Designing a nanobody against ribonuclease P protein

The target is the ribonuclease P protein component from Marinilabiliaceae: MHQSGFTFGKSEKLCRRKIIDQLFGKGNSFLAFPLKVQFLFTELPEDVPAQVMFSVSKRRFKRAVKRNLLKRRMREAFRLNKHQLHECAQSKSLQMAIAFIYIGDSILDYHTIEKGMKKALIKLTDEMKKNDTIQSRD

The starting nanobody, numbered sequentially along its chain: QVQLQESGGGLVQPGGSLRLSCAASGSVSGIYRMGWYRQVPGKERELVATISTGGRTKFADSARGRFTISRGNAKNTVYLQMNNLKPEDTAVYYCWSLAGGSPARSTWGQGTQVTVSS

This is the structural model for those sequences.
Amino acid sequence: MHQSGFTFGKSEKLCRRKIIDQLFGKGNSFLAFPLKVQFLFTELPEDVPAQVMFSVSKRRFKRAVKRNLLKRRMREAFRLNKHQLHECAQSKSLQMAIAFIYIGDSILDYHTIEKGMKKALIKLTDEMKKNDTIQSRD
Amino acid sequence: QVQLQESGGGLVQPGGSLRLSCAASGSVSGIYRMGWYRQVPGKERELVATISTGGRTKFADSARGRFTISRGNAKNTVYLQMNNLKPEDTAVYYCWSLAGGSPARSTWGQGTQVTVSS
Repeated sequence: MHQSGFTFGKSEKLCRRKIIDQLFGKGNSFLAFPLKVQFLFTELPEDVPAQVMFSVSKRRFKRAVKRNLLKRRMREAFRLNKHQLHECAQSKSLQMAIAFIYIGDSILDYHTIEKGMKKALIKLTDEMKKNDTIQSRD
Repeated sequence: QVQLQESGGGLVQPGGSLRLSCAASGSVSGIYRMGWYRQVPGKERELVATISTGGRTKFADSARGRFTISRGNAKNTVYLQMNNLKPEDTAVYYCWSLAGGSPARSTWGQGTQVTVSS
């Protein structure tokens, strides 16, 4: 919030259980290989456009070092590419909760993960552009 | 469905004040932000102010310091107090609400004219 557009601070981390439960219970999802993206437009406890979590299956990657590597790659890809998503959300007064879930079968390199992240962010931006409705009632 | 009922627009002299009101009805349980946008003919709608159910506000730079936004005792009513009005504030003012989801749902009122003129 007080940092440049390339930071990823504590206020941007999705960690509130109630919001996470709503995200997976009421949210929607799409694929942007190697990511599955779960998202929900909702009020957040911080004044930020988005709160984000990164998930890697313990069942698929049993070693913590491998899971942490993948999480760091996803986090870095998000951090470096989030600016357009943030600008769009602020202009529309939207807030969202997002989970990026790694679904690749192996440890993919940063470039491949970043390509998926860029695709994911474009699709999230498209989701923000939906549902502007002018209501007329007489 | 959400319905928005606006009131309070009108003609006022420069330096004057107006208070806009908006009440939401219908399927209101999902609304987490309400507020006001305005539109001058030939231009895009622009943000004026919003307020969340938690009380967090946002203002356009042009409104900051002169306008305040508040919630009524009923949670689904919002007020825009506009002070020190200027000719450039002349516009149609639209109430706006935002309900959460995937996708989010925004709803617009029909608009109320505010005219600032001597």

Every structure and every verdict on binding here comes from computation, not measurement.

1. What does Ser102→Ala do in the nanobody's CDR3? The design comes out ahead in the prediction and becomes the template for further mutations. Serine hydrogen-bonded to the backbone of target Phe39; alanine gives up that bond but still rests against target Gly27, Asn28 and Phe39. A small nonpolar group seems to suit this spot better than a hydroxyl.

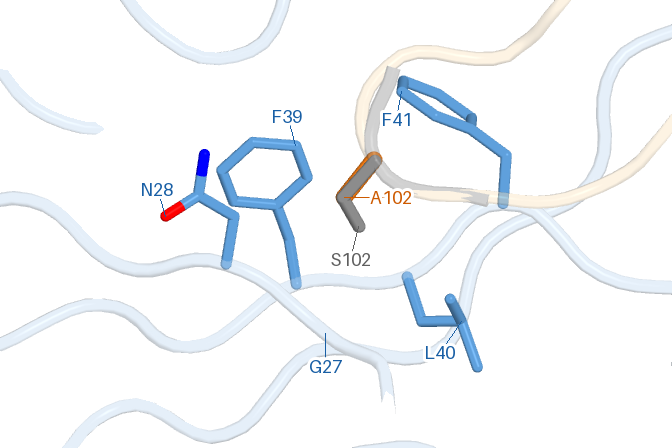
Ser102→Ala, with the old side chain in gray, the new in orange, and target residues including Gly27, Asn28 and Phe39 in blue. Only one of the repeated predictions is pictured each time, with dashes for its possible hydrogen bonds; a bond that most other predictions lack is treated as absent in the text.

2. How does Leu98→Gln, also in CDR3, fare? It is computed to be unfavorable, so leucine stays. Leucine lay against target Leu94, whereas glutamine only grazes Leu94 and Asn131, and the nanobody repositions. A polar amide is probably a poor substitute in that hydrophobic pairing.

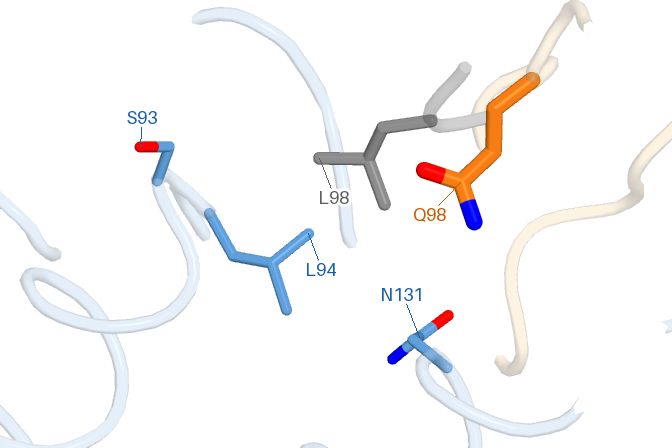
Leu98→Gln near target Ser93, Leu94 and Asn131.

3. What about Gly100→Val + Gly101→Phe in CDR3? The pair is far inferior by the score and is dropped. Gly100 brushed target Phe41, and Gly101 formed a backbone-to-backbone hydrogen bond with it. The variant has no reliable modelled placement. Added bulk may obstruct this close approach, though neither mutation can be singled out.

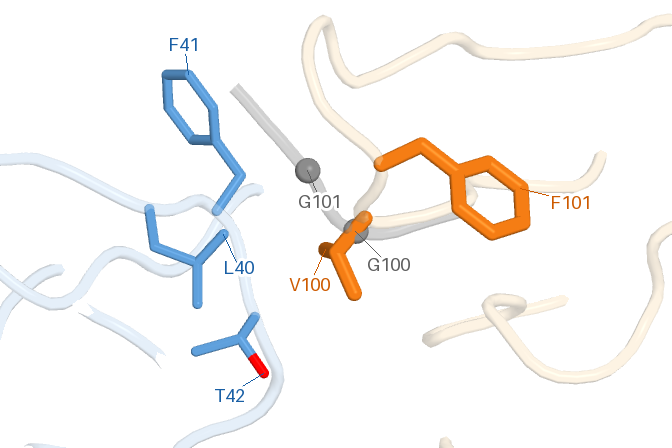
Gly100→Val + Gly101→Phe laid onto the template's pose, by target Leu40, Phe41 and Thr42.

4. What happens with Tyr32→Val + Gly54→Phe, in CDR1 and CDR2? This design is superior by the score and becomes the template. Tyr32 touched target Thr42 and Glu43; valine keeps only Glu43. Phe54 replaces glycine's backbone hydrogen bond to target Glu43 with a ring lying across Glu43, Leu44 and Pro45. As the nanobody resettles, its Arg33 gains a salt bridge to target Glu43 and its Leu98 leaves target Leu94. The ring's coverage plausibly helps, but the mutations share the credit.

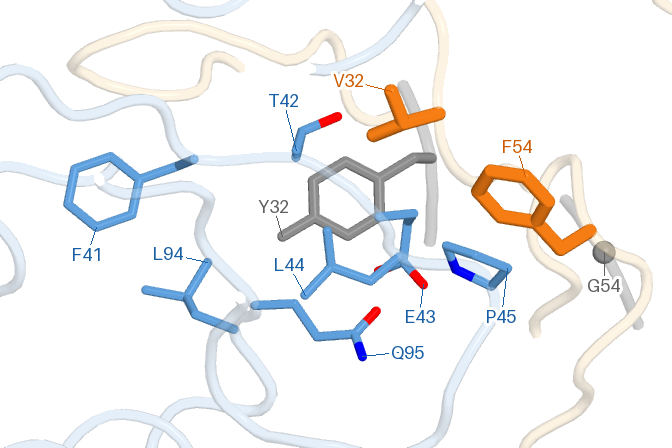
Tyr32→Val + Gly54→Phe beside target Thr42, Glu43, Leu44 and Pro45.

5. How does CDR3 take Gly101→Asp + Ser106→Ala? The design falls far behind in the prediction, and the template stands. No dependable complex emerges. Ser106 only skimmed target Asp132, while Gly101 bonded to the backbone of target Phe41, so suspicion falls on position 101, without proof.

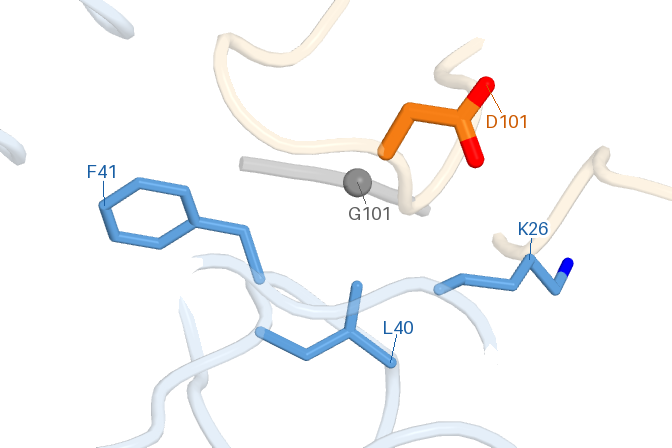
Gly101→Asp near target Lys26, Leu40 and Phe41.

6. What follows from Arg33→His + Pro103→Lys, in CDR1 and CDR3? The combination is computed to be unfavorable and is not kept. Histidine, shorter and mostly neutral, loses the salt bridge to target Glu43. Proline sat against target Lys130 and Asn131, but lysine makes only glancing contact with Phe41 and Asn131. Either the lost charge pair or a looser CDR3 could be responsible.

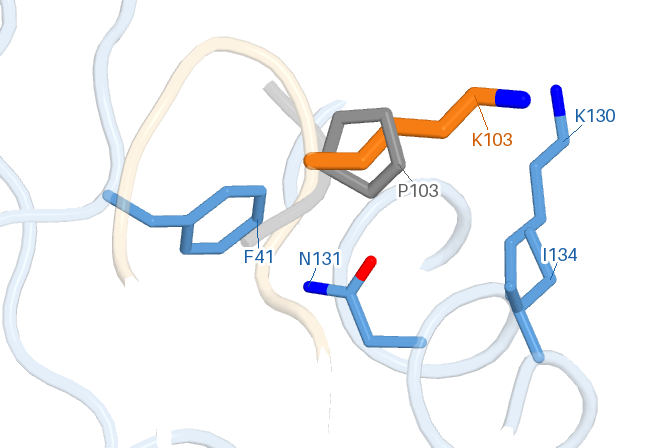
Pro103→Lys among target Phe41, Lys130, Asn131 and Ile134.

7. What does Lys58→Gln bring to CDR2? It comes out behind in the prediction, so lysine remains. Glutamine turns a faint contact with target Ser93 into a hydrogen bond, but the nanobody moves, and its Tyr37 and Pro103 part from target Ile134 and Asn131. The new bond apparently does not repay changes elsewhere.

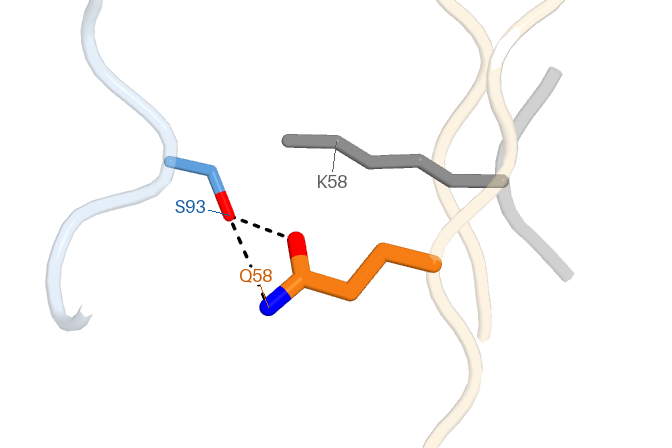
Lys58→Gln next to target Ser93.

8. And Arg56→Phe + Ser106→Asp, in CDR2 and CDR3? The score rates this design far inferior, leaving the template unchanged. Arg56 formed salt bridges with target Glu43 and Asp47 and a hydrogen bond with Gln95. Phenylalanine lies against target Pro45, Glu46 and Asp47 but cannot pair with their acidic groups. Asp106 just grazes target Ile134 and Gln135, and the nanobody's Tyr37 and Trp108 leave Ile134. Losing the positive charge is a likely cost, though not isolated.

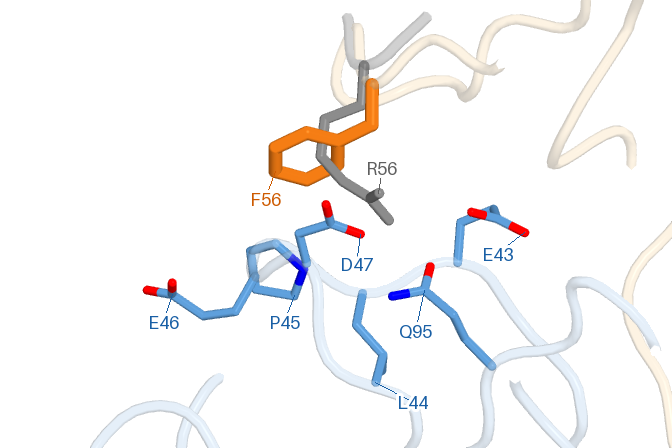
Arg56→Phe near target Glu43, Pro45, Glu46, Asp47 and Gln95.

9. Does Gly30→Pro in CDR1 make a difference? It comes out about level in the prediction and is not adopted. Glycine hardly reached target Lys26, and proline has no lasting contact. The nanobody's Arg33 loses its salt bridge to target Glu43 while its Ser52 and Thr53 gain hydrogen bonds there, perhaps an even trade.

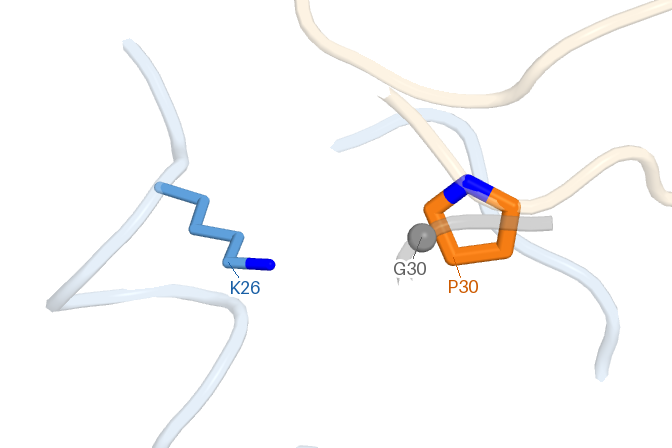
Gly30→Pro near target Lys26.

10. What comes of Phe54→Tyr in CDR2? The mutation is computed to be unfavorable, and phenylalanine is retained. Both rings cover target Glu43, Leu44 and Pro45, so local contacts do not explain the result. The nanobody does shift, drawing its Tyr37 and Trp108 off target Ile134, which may matter.

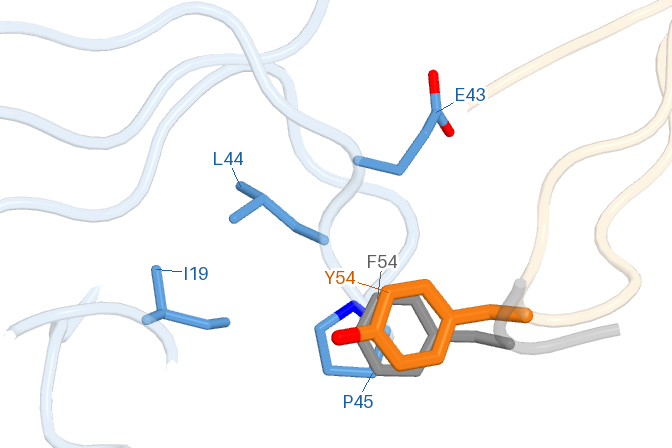
Phe54→Tyr beside target Glu43, Leu44 and Pro45.

11. What does Gly101→Arg do in CDR3? It lands far behind in the prediction and is discarded. Where glycine bonded to the backbone of target Phe41, arginine yields no credible docking. This single mutation implicates position 101 directly: that close approach may need glycine's small size or backbone freedom.

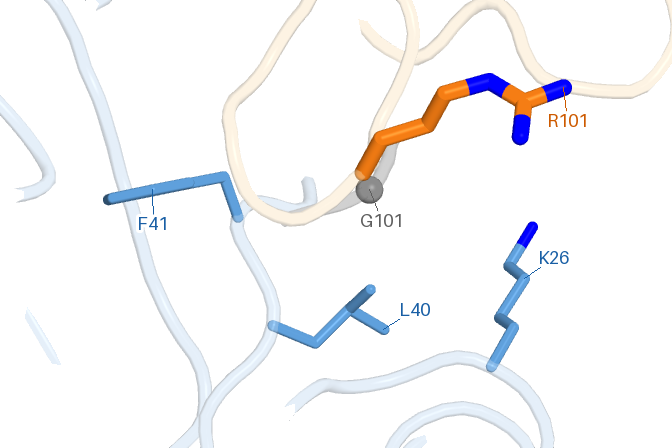
Gly101→Arg near target Lys26, Leu40 and Phe41.

12. How about Gly100→Tyr + Arg105→Thr in CDR3? The design is superior by the score and takes over as the template. Gly100 only brushed target Lys26, Leu40 and Phe41; tyrosine settles against Gln22, Lys26, Leu40 and Thr42, where a broad ring can cover both leucine and the carbon portions of polar side chains. Neither residue at 105 holds a target contact, so tyrosine is the likelier contributor, though threonine could act indirectly.

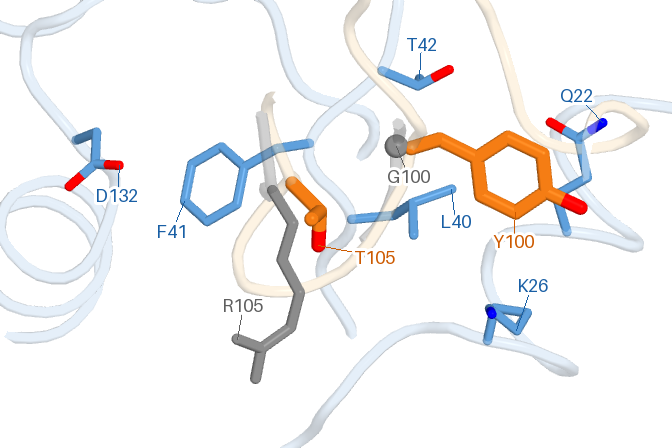
Gly100→Tyr + Arg105→Thr, with target Gln22, Lys26, Leu40 and Thr42.

13. Where does Phe54→Tyr + Lys58→Arg in CDR2 lead? The score is about unchanged, and so the template stays. Tyr54 keeps the contacts with target Glu43, Leu44 and Pro45, and Arg58 hydrogen-bonds to target Ser93, which lysine scarcely reached. Arginine might offset a cost from tyrosine, but the template has also changed since design 10.

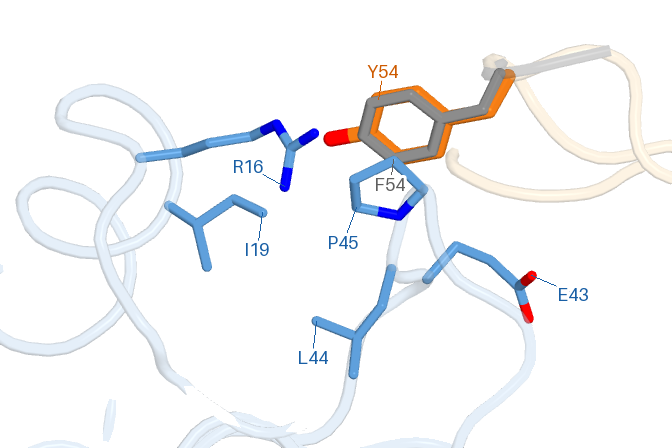
Phe54→Tyr near target Glu43, Leu44 and Pro45.

14. What is the effect of Tyr100→Leu in CDR3? It is computed to be strongly unfavorable, so tyrosine stays. Tyrosine spanned target Gln22, Lys26, Leu40 and Thr42; with leucine, the model finds no convincing arrangement. Since glycine was tolerated here, leucine's branched shape may be a problem beyond the loss of the ring.

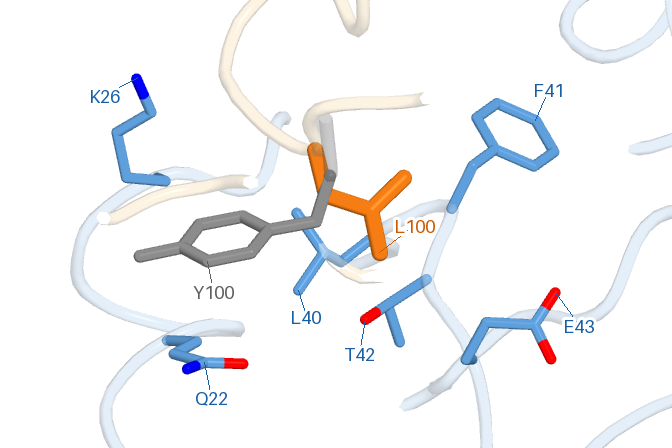
Tyr100→Leu laid onto the template's pose, by target Gln22, Lys26, Leu40 and Thr42.

15. What results from Arg33→Asn + Trp96→Tyr, in CDR1 and CDR3? The design trails far behind in the prediction and is set aside. Asparagine still reaches target Glu43, with a hydrogen bond replacing the salt bridge. Trp96 rested on target Ile134 and Gln135, while the smaller tyrosine holds no steady contact. Both changes could contribute.

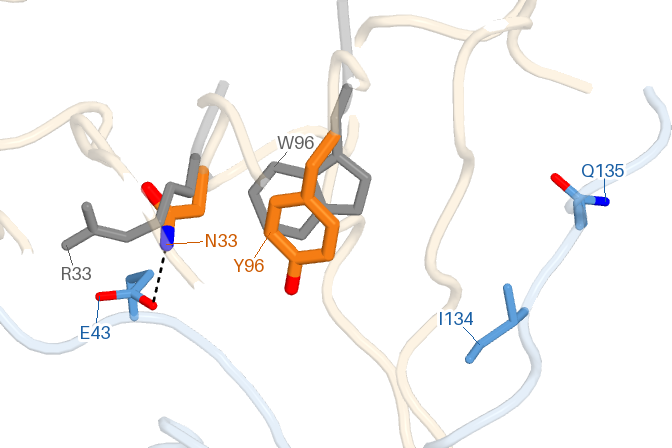
Arg33→Asn + Trp96→Tyr, with target Glu43, Ile134 and Gln135.

16. How does Phe54→Leu perform in CDR2? By the score it is far inferior, and phenylalanine remains. Leucine keeps target Pro45 but loses Glu43 and Leu44. Hydrophobicity alone seems insufficient; this stretch appears to reward a broad, flat ring.

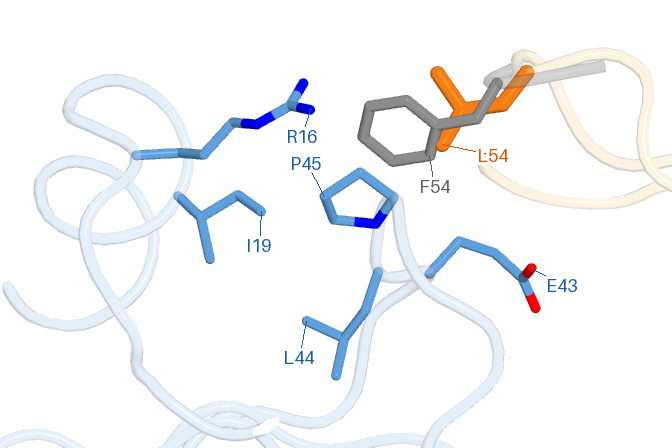
Phe54→Leu beside target Glu43, Leu44 and Pro45.

17. What happens with Lys58→Leu + Gly101→Met, in CDR2 and CDR3? The pair is computed to be highly unfavorable and is not carried forward. No trustworthy complex is modelled. Lys58 lightly touched target Ser93, whereas Gly101 bonded to target Phe41. Design 11 makes the glycine's replacement the likelier cause, though leucine is not cleared.

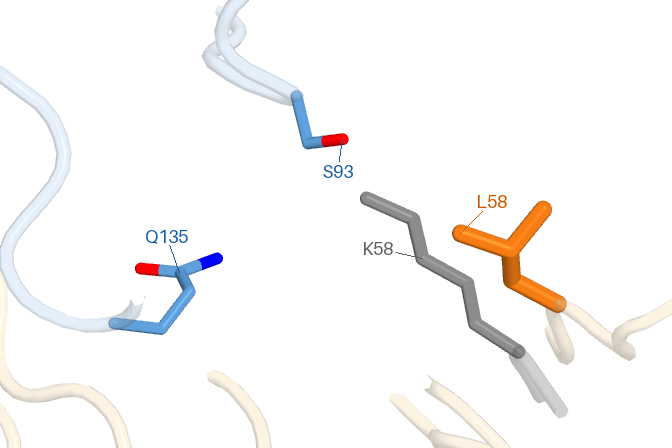
Lys58→Leu, with target Ser93 and Gln135.

The best design is design 12, carrying Tyr32→Val + Gly54→Phe + Gly100→Tyr + Ser102→Ala + Arg105→Thr. It comes out far ahead of the start in the prediction, with a confidently modelled interface.

Its sequence is: QVQLQESGGGLVQPGGSLRLSCAASGSVSGIVRMGWYRQVPGKERELVATISTFGRTKFADSARGRFTISRGNAKNTVYLQMNNLKPEDTAVYYCWSLAYGAPATSTWGQGTQVTVSS

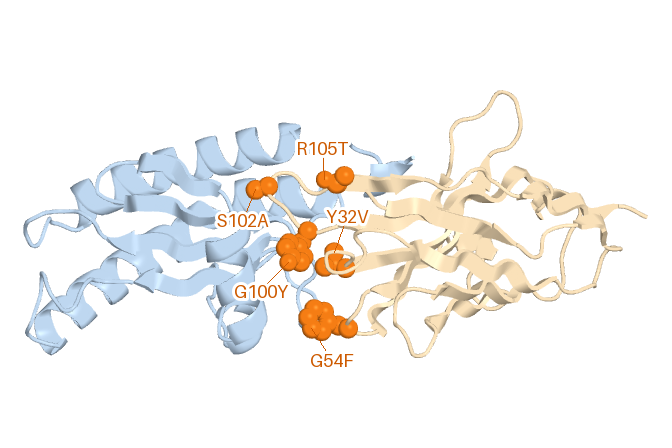
The whole final complex, with the target pale blue, the nanobody pale orange, and side chains that differ from the start as orange spheres.

What does this target want from a binder? The predictions favor aromatic rings at two nanobody positions: phenylalanine at 54, across target Glu43, Leu44 and Pro45, and tyrosine at 100, against target Gln22, Lys26, Leu40 and Thr42. They favor glycine at 101, bonded to the backbone of target Phe41, and alanine over serine at 102, beside target Phe39. With less certainty, because these were changed only in pairs, they favor keeping the nanobody's Arg33 and Arg56 near the acidic target residues Glu43 and Asp47, and its Trp96 against target Ile134 and Gln135.

The predictions argue against any side chain at nanobody position 101, leucine at 54 or 100, and glutamine at 58 or 98. An added hydrogen bond is no guarantee of a better predicted interface, especially when contacts loosen elsewhere.